Designing a minibinder against a bacterial XRE family transcriptional regulator

The site on this bacterial XRE family transcriptional regulator posed a problem of mixed chemistry. Leucine and phenylalanine side chains lay among acidic and basic ones, across helices and adjoining loops, so a binder had to cover nonpolar surface while accommodating charges of both signs. The starting design was a helical minibinder of 76 residues, rich in arginine and lysine.

Target sequence: MLELNIFGERLRKLRKERGLVMTDIAGLLDISTTQVNDLEKGKTGTSLQRLVILAEFYRVSTDYLLGITDDPAWRGEPTGQHPKASF

Starting binder sequence: MKAARILIRAAKKAMRAVKKNPSLVSSALRYVTRVLFRLMDSGKLSPDTQRALRRLYIRLTNRIKRIARAAKKKSQ

The predicted pose of the binder on its target:
Amino acid sequence: MLELNIFGERLRKLRKERGLVMTDIAGLLDISTTQVNDLEKGKTGTSLQRLVILAEFYRVSTDYLLGITDDPAWRGEPTGQHPKASF
Amino acid sequence: MKAARILIRAAKKAMRAVKKNPSLVSSALRYVTRVLFRLMDSGKLSPDTQRALRRLYIRLTNRIKRIARAAKKKSQ
Repeated sequence: MLELNIFGERLRKLRKERGLVMTDIAGLLDISTTQVNDLEKGKTGTSLQRLVILAEFYRVSTDYLLGITDDPAWRGEPTGQHPKASF
Repeated sequence: MKAARILIRAAKKAMRAVKKNPSLVSSALRYVTRVLFRLMDSGKLSPDTQRALRRLYIRLTNRIKRIARAAKKKSQ
């Protein structure tokens, strides 16, 4: 089950750990600061596109953001498992 | 300093690509994100530099999106 409170709490924790303010995340997601606040308070969910942006930016798994696991480890490819890059 | 220049150079390449073909915006954003990750993984950046680089990344990716939107409007 999706727990919006867990989703919002984890987003707030990840932002604070990186020394970012809500305006930074508003810019990242192309939304208002109020919408960031609502998201972090668990009042609203977000789109799949924005979920992927958040997971990639914070380098955590979508499973962690959605409350499926307590392990924040990013589940992208390991050392040779970076998101596919065209060098 | 050096890390910022590397990220800016990558973003400028992405901006040129999306200006020519706005359908490339997702690939361009992914490219810049991978450059950010490589810089973060270098082990050479202080936490303050990492924070500054994240903020720069947000501003650069927003500019890429704006350029792509503008190019899409002109092609319509």

All structures and binding outcomes described here came from computation, and none was measured. In each round a script edited the reference, meaning the best design so far, and the variant was compared with it. Edits always refer to binder residues.

In the starting model, the binder's helix 2 ran past target E56, R59 and P83, with binder D41 forming a salt bridge to R59. Helix 3 lay across target R18, G19, D24, G27, L28 and F57.

Round 1. F37Y in helix 2 and I58V in helix 3 together made predicted affinity fall steeply. Binder F37 had rested against target E56 and R59; tyrosine kept R59 and hydrogen-bonded to the backbone of target F57, but left E56. Valine, one carbon shorter than isoleucine, still met target G27, L28 and F57 but no longer reached D24. The binder shifted, and its R30 gained a salt bridge to target E56. The new polar contacts evidently did not make up for the altered fit, though neither edit could be blamed individually.

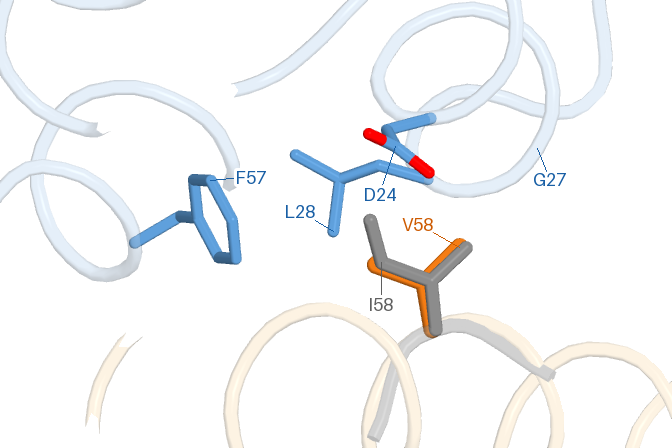
The I58V edit beside target D24, G27, L28 and F57, with the old side chain in gray, the new one in orange and target residues in blue. Throughout, dashed lines are the polar contacts of just the one model drawn; the text counts only contacts that most of the models share.

Round 2. R54Q, in helix 3, came out far behind in the prediction. The arginine had lain against target R18 and F57, despite sharing a positive charge with R18. Glutamine removed that repulsion, stayed on F57 and hydrogen-bonded to both R18 and the F57 backbone. However, the binder moved and its contacts were rearranged: among other changes, binder F37 lost target R59, and binder R55 no longer lay snugly against target D24. The long arginine may have been setting the position of the whole interface.

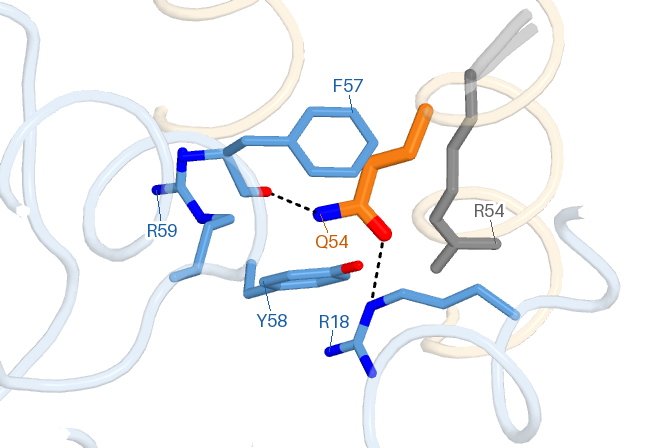
R54Q with target R18, F57, Y58 and R59.

Round 3. F37L was predicted to weaken binding greatly. Phenylalanine had offered a flat ring to target E56 and R59, whose side chains have nonpolar stems beneath their charged tips. With leucine, the model could not place the binder reliably, so there were no new contacts to interpret. Hydrophobicity alone seemed insufficient here.

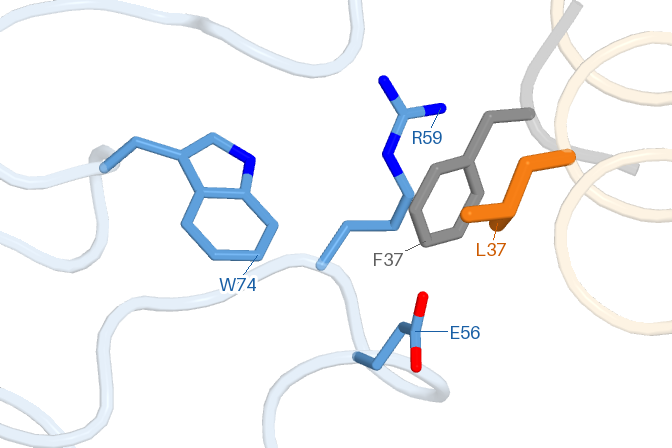
F37L with target E56, R59 and W74.

Round 4. With R54H and I58W, both in helix 3, predicted affinity fell sharply. The original side chains had both touched target F57, with the arginine also meeting R18 and the isoleucine D24, G27 and L28. The variant had no dependable bound arrangement. Histidine might have been too short, or tryptophan too bulky for the space against the target helix, but the pair could not separate these explanations.

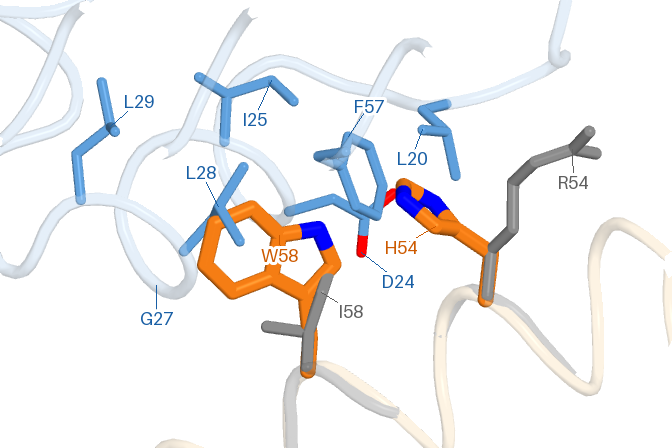
I58W and R54H, with the variant laid onto the earlier design's pose, near target residues including L20, D24, L28 and F57.

Round 5. R55Y, in helix 3, also finished far behind in the prediction. Binder R55 had lain alongside target D24 and formed a salt bridge with it. Tyrosine could not supply that positive charge, and the binder's placement became uncertain. Loss of the charge pair was a plausible cause, although the stiff ring might also have fitted poorly.

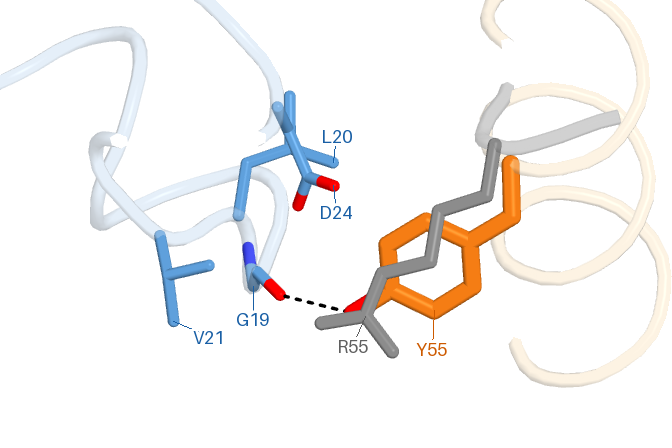
R55Y with target G19, L20, V21 and D24.

Round 6. T33F and R34S, neighbors in helix 2, were predicted to weaken binding by a wide margin. Phenylalanine touched target E56, as threonine had, while binder F37 lost its own contact with E56. The short serine gave up the arginine's contact with target P83 and found no lasting replacement. Crowding near E56, a looser hold on the target's C-terminal tail, or both could have been responsible.

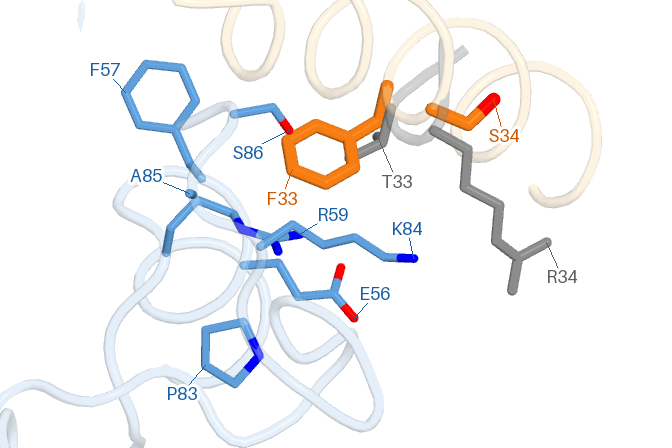
R34S and T33F near target residues including E56, R59 and P83.

Round 7. F37M alone produced a large fall in predicted affinity. Methionine stayed against target R59 but lacked the contact that phenylalanine had made with E56. Taken with the leucine result, this suggested that a ring spanned these target residues better than an aliphatic chain did.

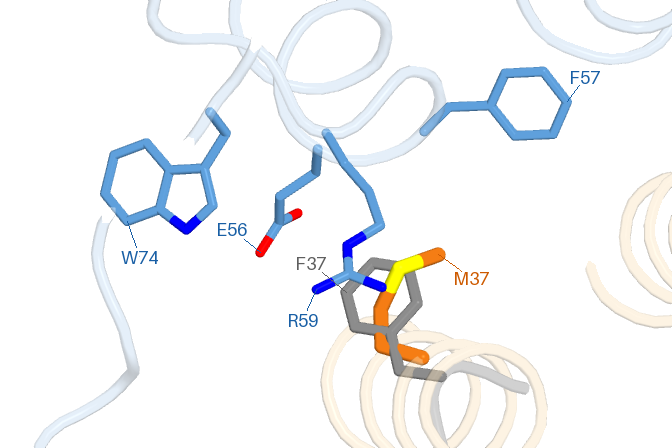
F37M with target E56, F57, R59 and W74.

Round 8. R34F and R54K together came out well behind in the prediction, another large loss. The arginines had contacted target P83 from helix 2 and target R18 and F57 from helix 3, and without them no trustworthy complex emerged. Lysine preserved the charge at position 54 but lacked the flat guanidinium group that can stack against rings and other arginines. That might have mattered, but so might the change at position 34.

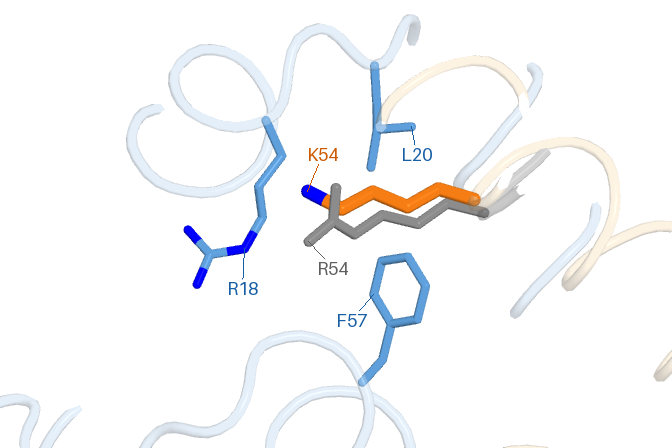
R54K with target R18, L20 and F57.

Round 9. R38S, in helix 2, raised predicted affinity. The arginine had made no consistent contact with the target, whereas serine sat against target P83. More of the target's tail also met the binder: binder K13 reached A85, binder L24 reached F87 and binder Y31 reached P83. A long, positively charged side chain had perhaps been keeping the tail from settling along helices 1 and 2. This variant became the reference.

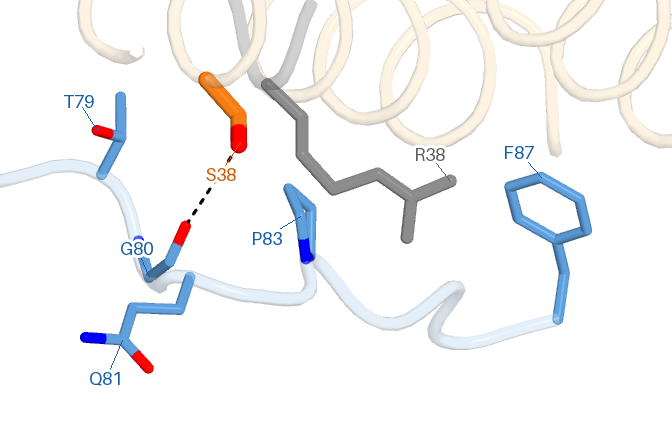
R38S with target T79, G80, Q81, P83 and F87.

Round 10. K65R, in helix 3, left predicted affinity essentially unchanged. The lysine had only grazed target L28. Arginine lay against target I53, while binder R54 lost a contact with target L20. The exchange kept the charge and brought no evident net benefit, so it was not retained.

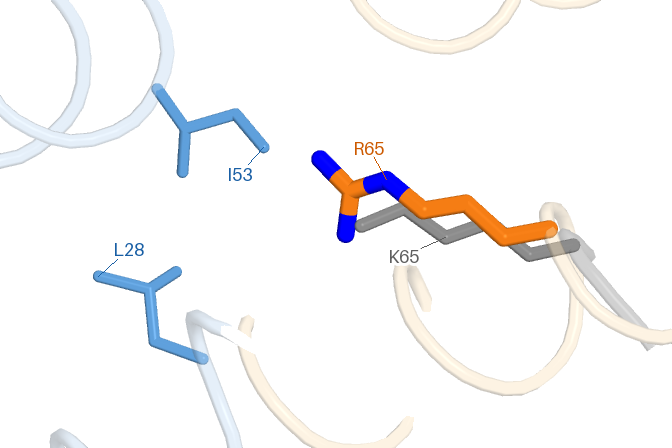
K65R with target L28 and I53.

Round 11. F37H and N62Q together were predicted to strengthen binding. In the reference, binder F37 had touched target E56, F57 and R59. Histidine kept a flat ring against R59 and added a hydrogen bond to the E56 backbone. In helix 3, glutamine rested against target G27, where asparagine had hydrogen-bonded to the backbone. A compact ring with a polar edge plausibly suited position 37, but tyrosine had also made a backbone hydrogen bond in round 1, so such a bond was no guarantee. Neither edit was tested alone, and both were carried into the new reference.

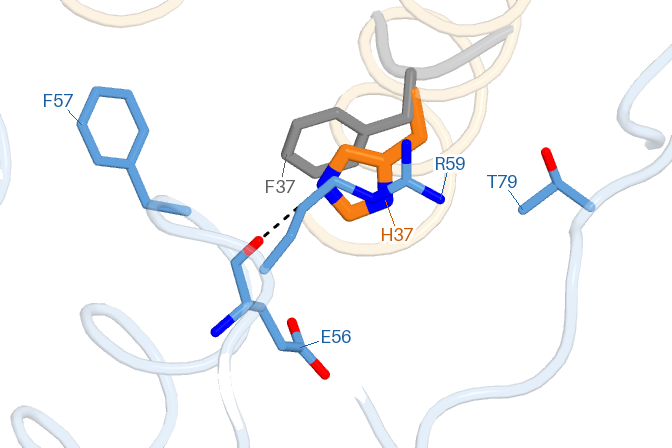
F37H with target E56, F57, R59 and T79.

Round 12. S38Y came out level in the prediction. In this reference, the serine hydrogen-bonded to the backbone of target G80 and Q81 and touched P83. Tyrosine traded those bonds for contact with target Q81, H82 and P83, and binder R54 lost target L20. Since a large ring was tolerated, the gain in round 9 probably owed more to removing arginine than to smallness as such. Serine stayed.

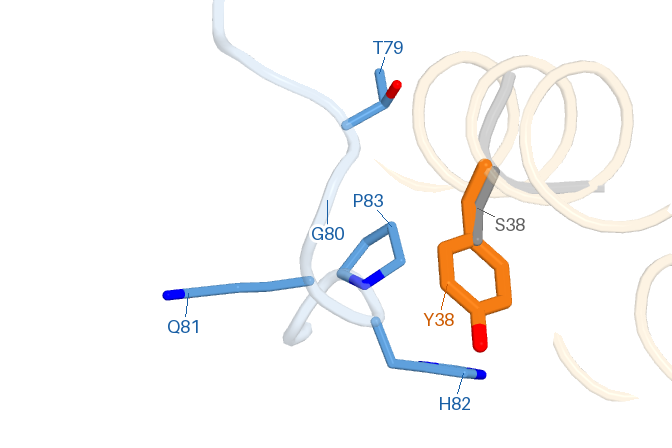
S38Y with target T79, G80, Q81, H82 and P83.

Round 13. S27E in helix 2 and P47E in helix 3 made no appreciable difference to predicted affinity. Position 27 only brushed target S86 and F87 with either side chain, and position 47 had no persistent target contact before or after. Binder L24 lost its contact with target F87. Neither added negative charge found a partner on the target, and the edits were dropped.

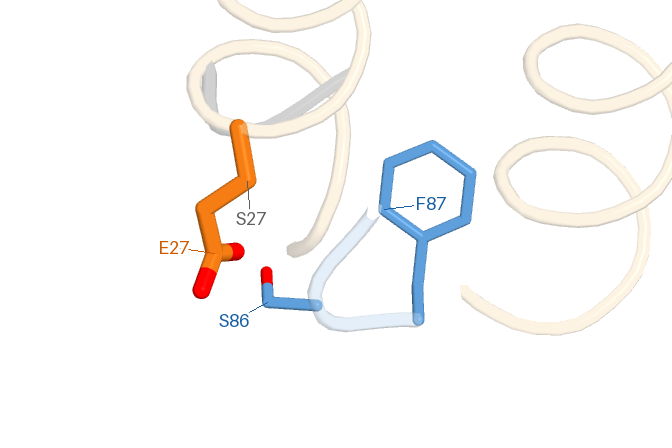
S27E with target S86 and F87.

Round 14. With S27E alone, predicted affinity again held steady. Glutamate, like serine, stayed at the fringe of target S86 and F87, and binder L24 again parted from F87. This indicated that the L24 contact was dispensable by itself, and that P47E had not been masking an effect in round 13. The reference was kept.

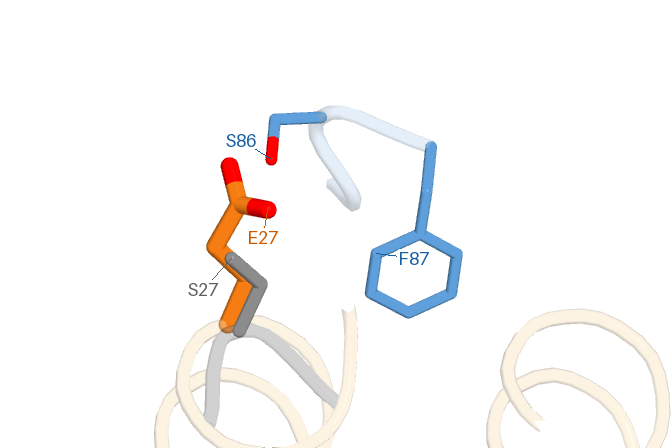
S27E as a single edit, with target S86 and F87.

Round 15. Q62R was predicted neither to strengthen nor to weaken binding. Arginine lay against target G27 just as glutamine had. Glycine leaves the surface of a helix open, and the stem of either long side chain could presumably cover it whatever the charge at its tip. Glutamine remained.

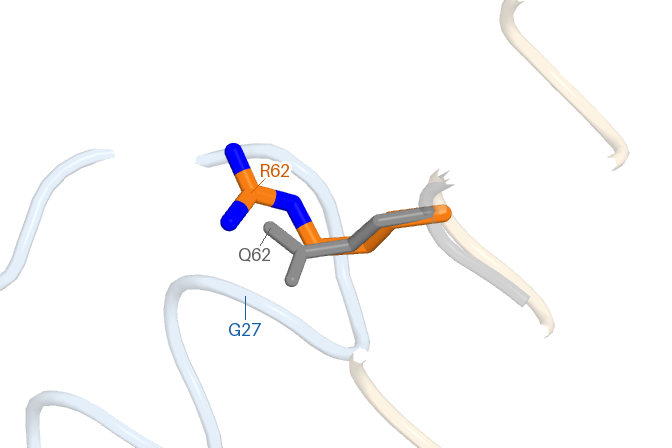
Q62R with target G27.

Round 16. T33F combined with K65R sent predicted affinity steeply down. Threonine had only skimmed target E56, while phenylalanine pressed against it. At position 65, arginine kept the hydrogen bond that lysine made in this reference to the backbone of target L28. Binder H37 gained a hydrogen bond to target R59, and binder R54 lost target L20, a loss tolerated earlier. These contacts did not explain so large a fall. Suspicion rested on T33F, which had also featured in round 6, because K65R had been neutral on an earlier reference.

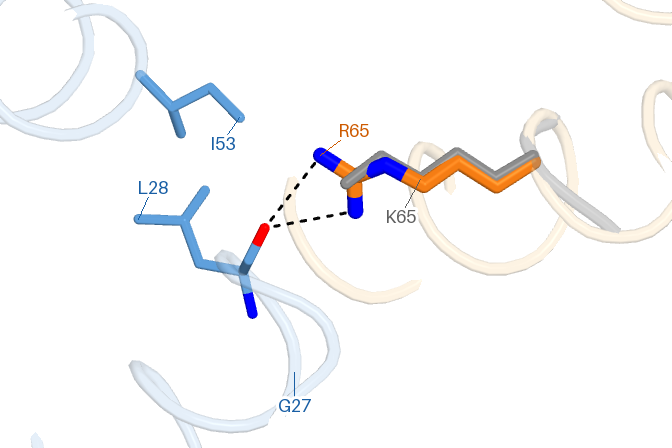
K65R with target G27, L28 and I53.

Round 17. A28R, in helix 2, came out behind in the prediction. The alanine had supported target F87, the last residue of the tail, but arginine made no stable contact with the target. The binder shifted, its K13 lost target A85, and its A17 and L24 lost F87. The long, charged side chain appeared to displace the tail from a nonpolar resting place between helices 1 and 2.

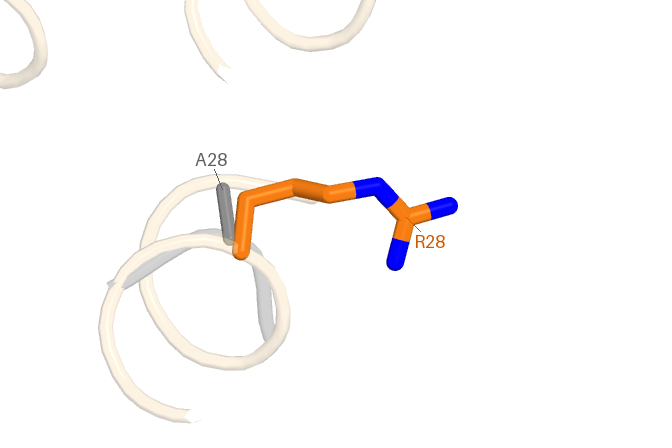
A28R, with the old binder laid onto the new pose and no target residue close enough to be drawn.

Round 18. A28M was likewise predicted to weaken binding. Methionine failed to keep the alanine's contact with target F87, and binder K13, A17 and L24 lost the same tail contacts as in round 17. Because an uncharged side chain had this effect too, size was the likelier cause: alanine seemed to leave room for the F87 ring.

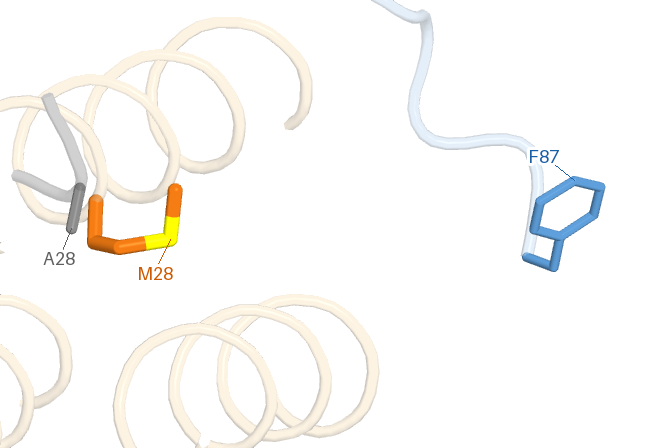
A28M with target F87.

The best design overall was the reference from round 11, carrying F37H, R38S and N62Q. It came out ahead of the starting design in the prediction, and its interface was modelled with confidence.

Final binder sequence: MKAARILIRAAKKAMRAVKKNPSLVSSALRYVTRVLHSLMDSGKLSPDTQRALRRLYIRLTQRIKRIARAAKKKSQ

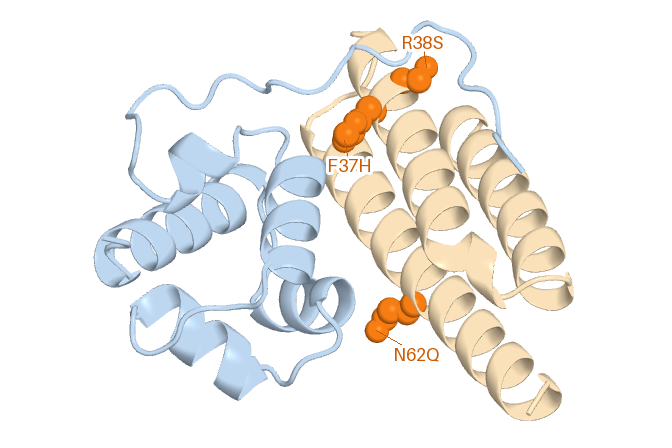
The whole final complex, with the target in pale blue, the binder in pale orange and the side chains changed by F37H, R38S and N62Q as orange spheres.

On the target's helices, the predictions favored keeping binder R54 against target R18, L20 and F57 despite the like charge, and binder R55 paired with target D24. Binder I58 covered target D24, G27, L28 and F57; variants with valine or tryptophan there fared badly, though each carried another edit. Position 62 accepted glutamine or arginine over target G27. Salt bridges from binder D41 to target R59 and from binder R69 to target D30 flanked this surface but were never tested.

Beside target E56 and R59, the predictions favored a flat ring at binder position 37, either phenylalanine or, with Q62, histidine. They went against leucine and methionine there, and probably against a bulky ring at position 33. Along the target's tail, they favored serine or tyrosine over arginine at position 38, near P83, with the neighboring binder R34 left in place. At position 28 they favored a small alanine over long side chains, charged or not, leaving space for target F87 to lie between the binder's first two helices.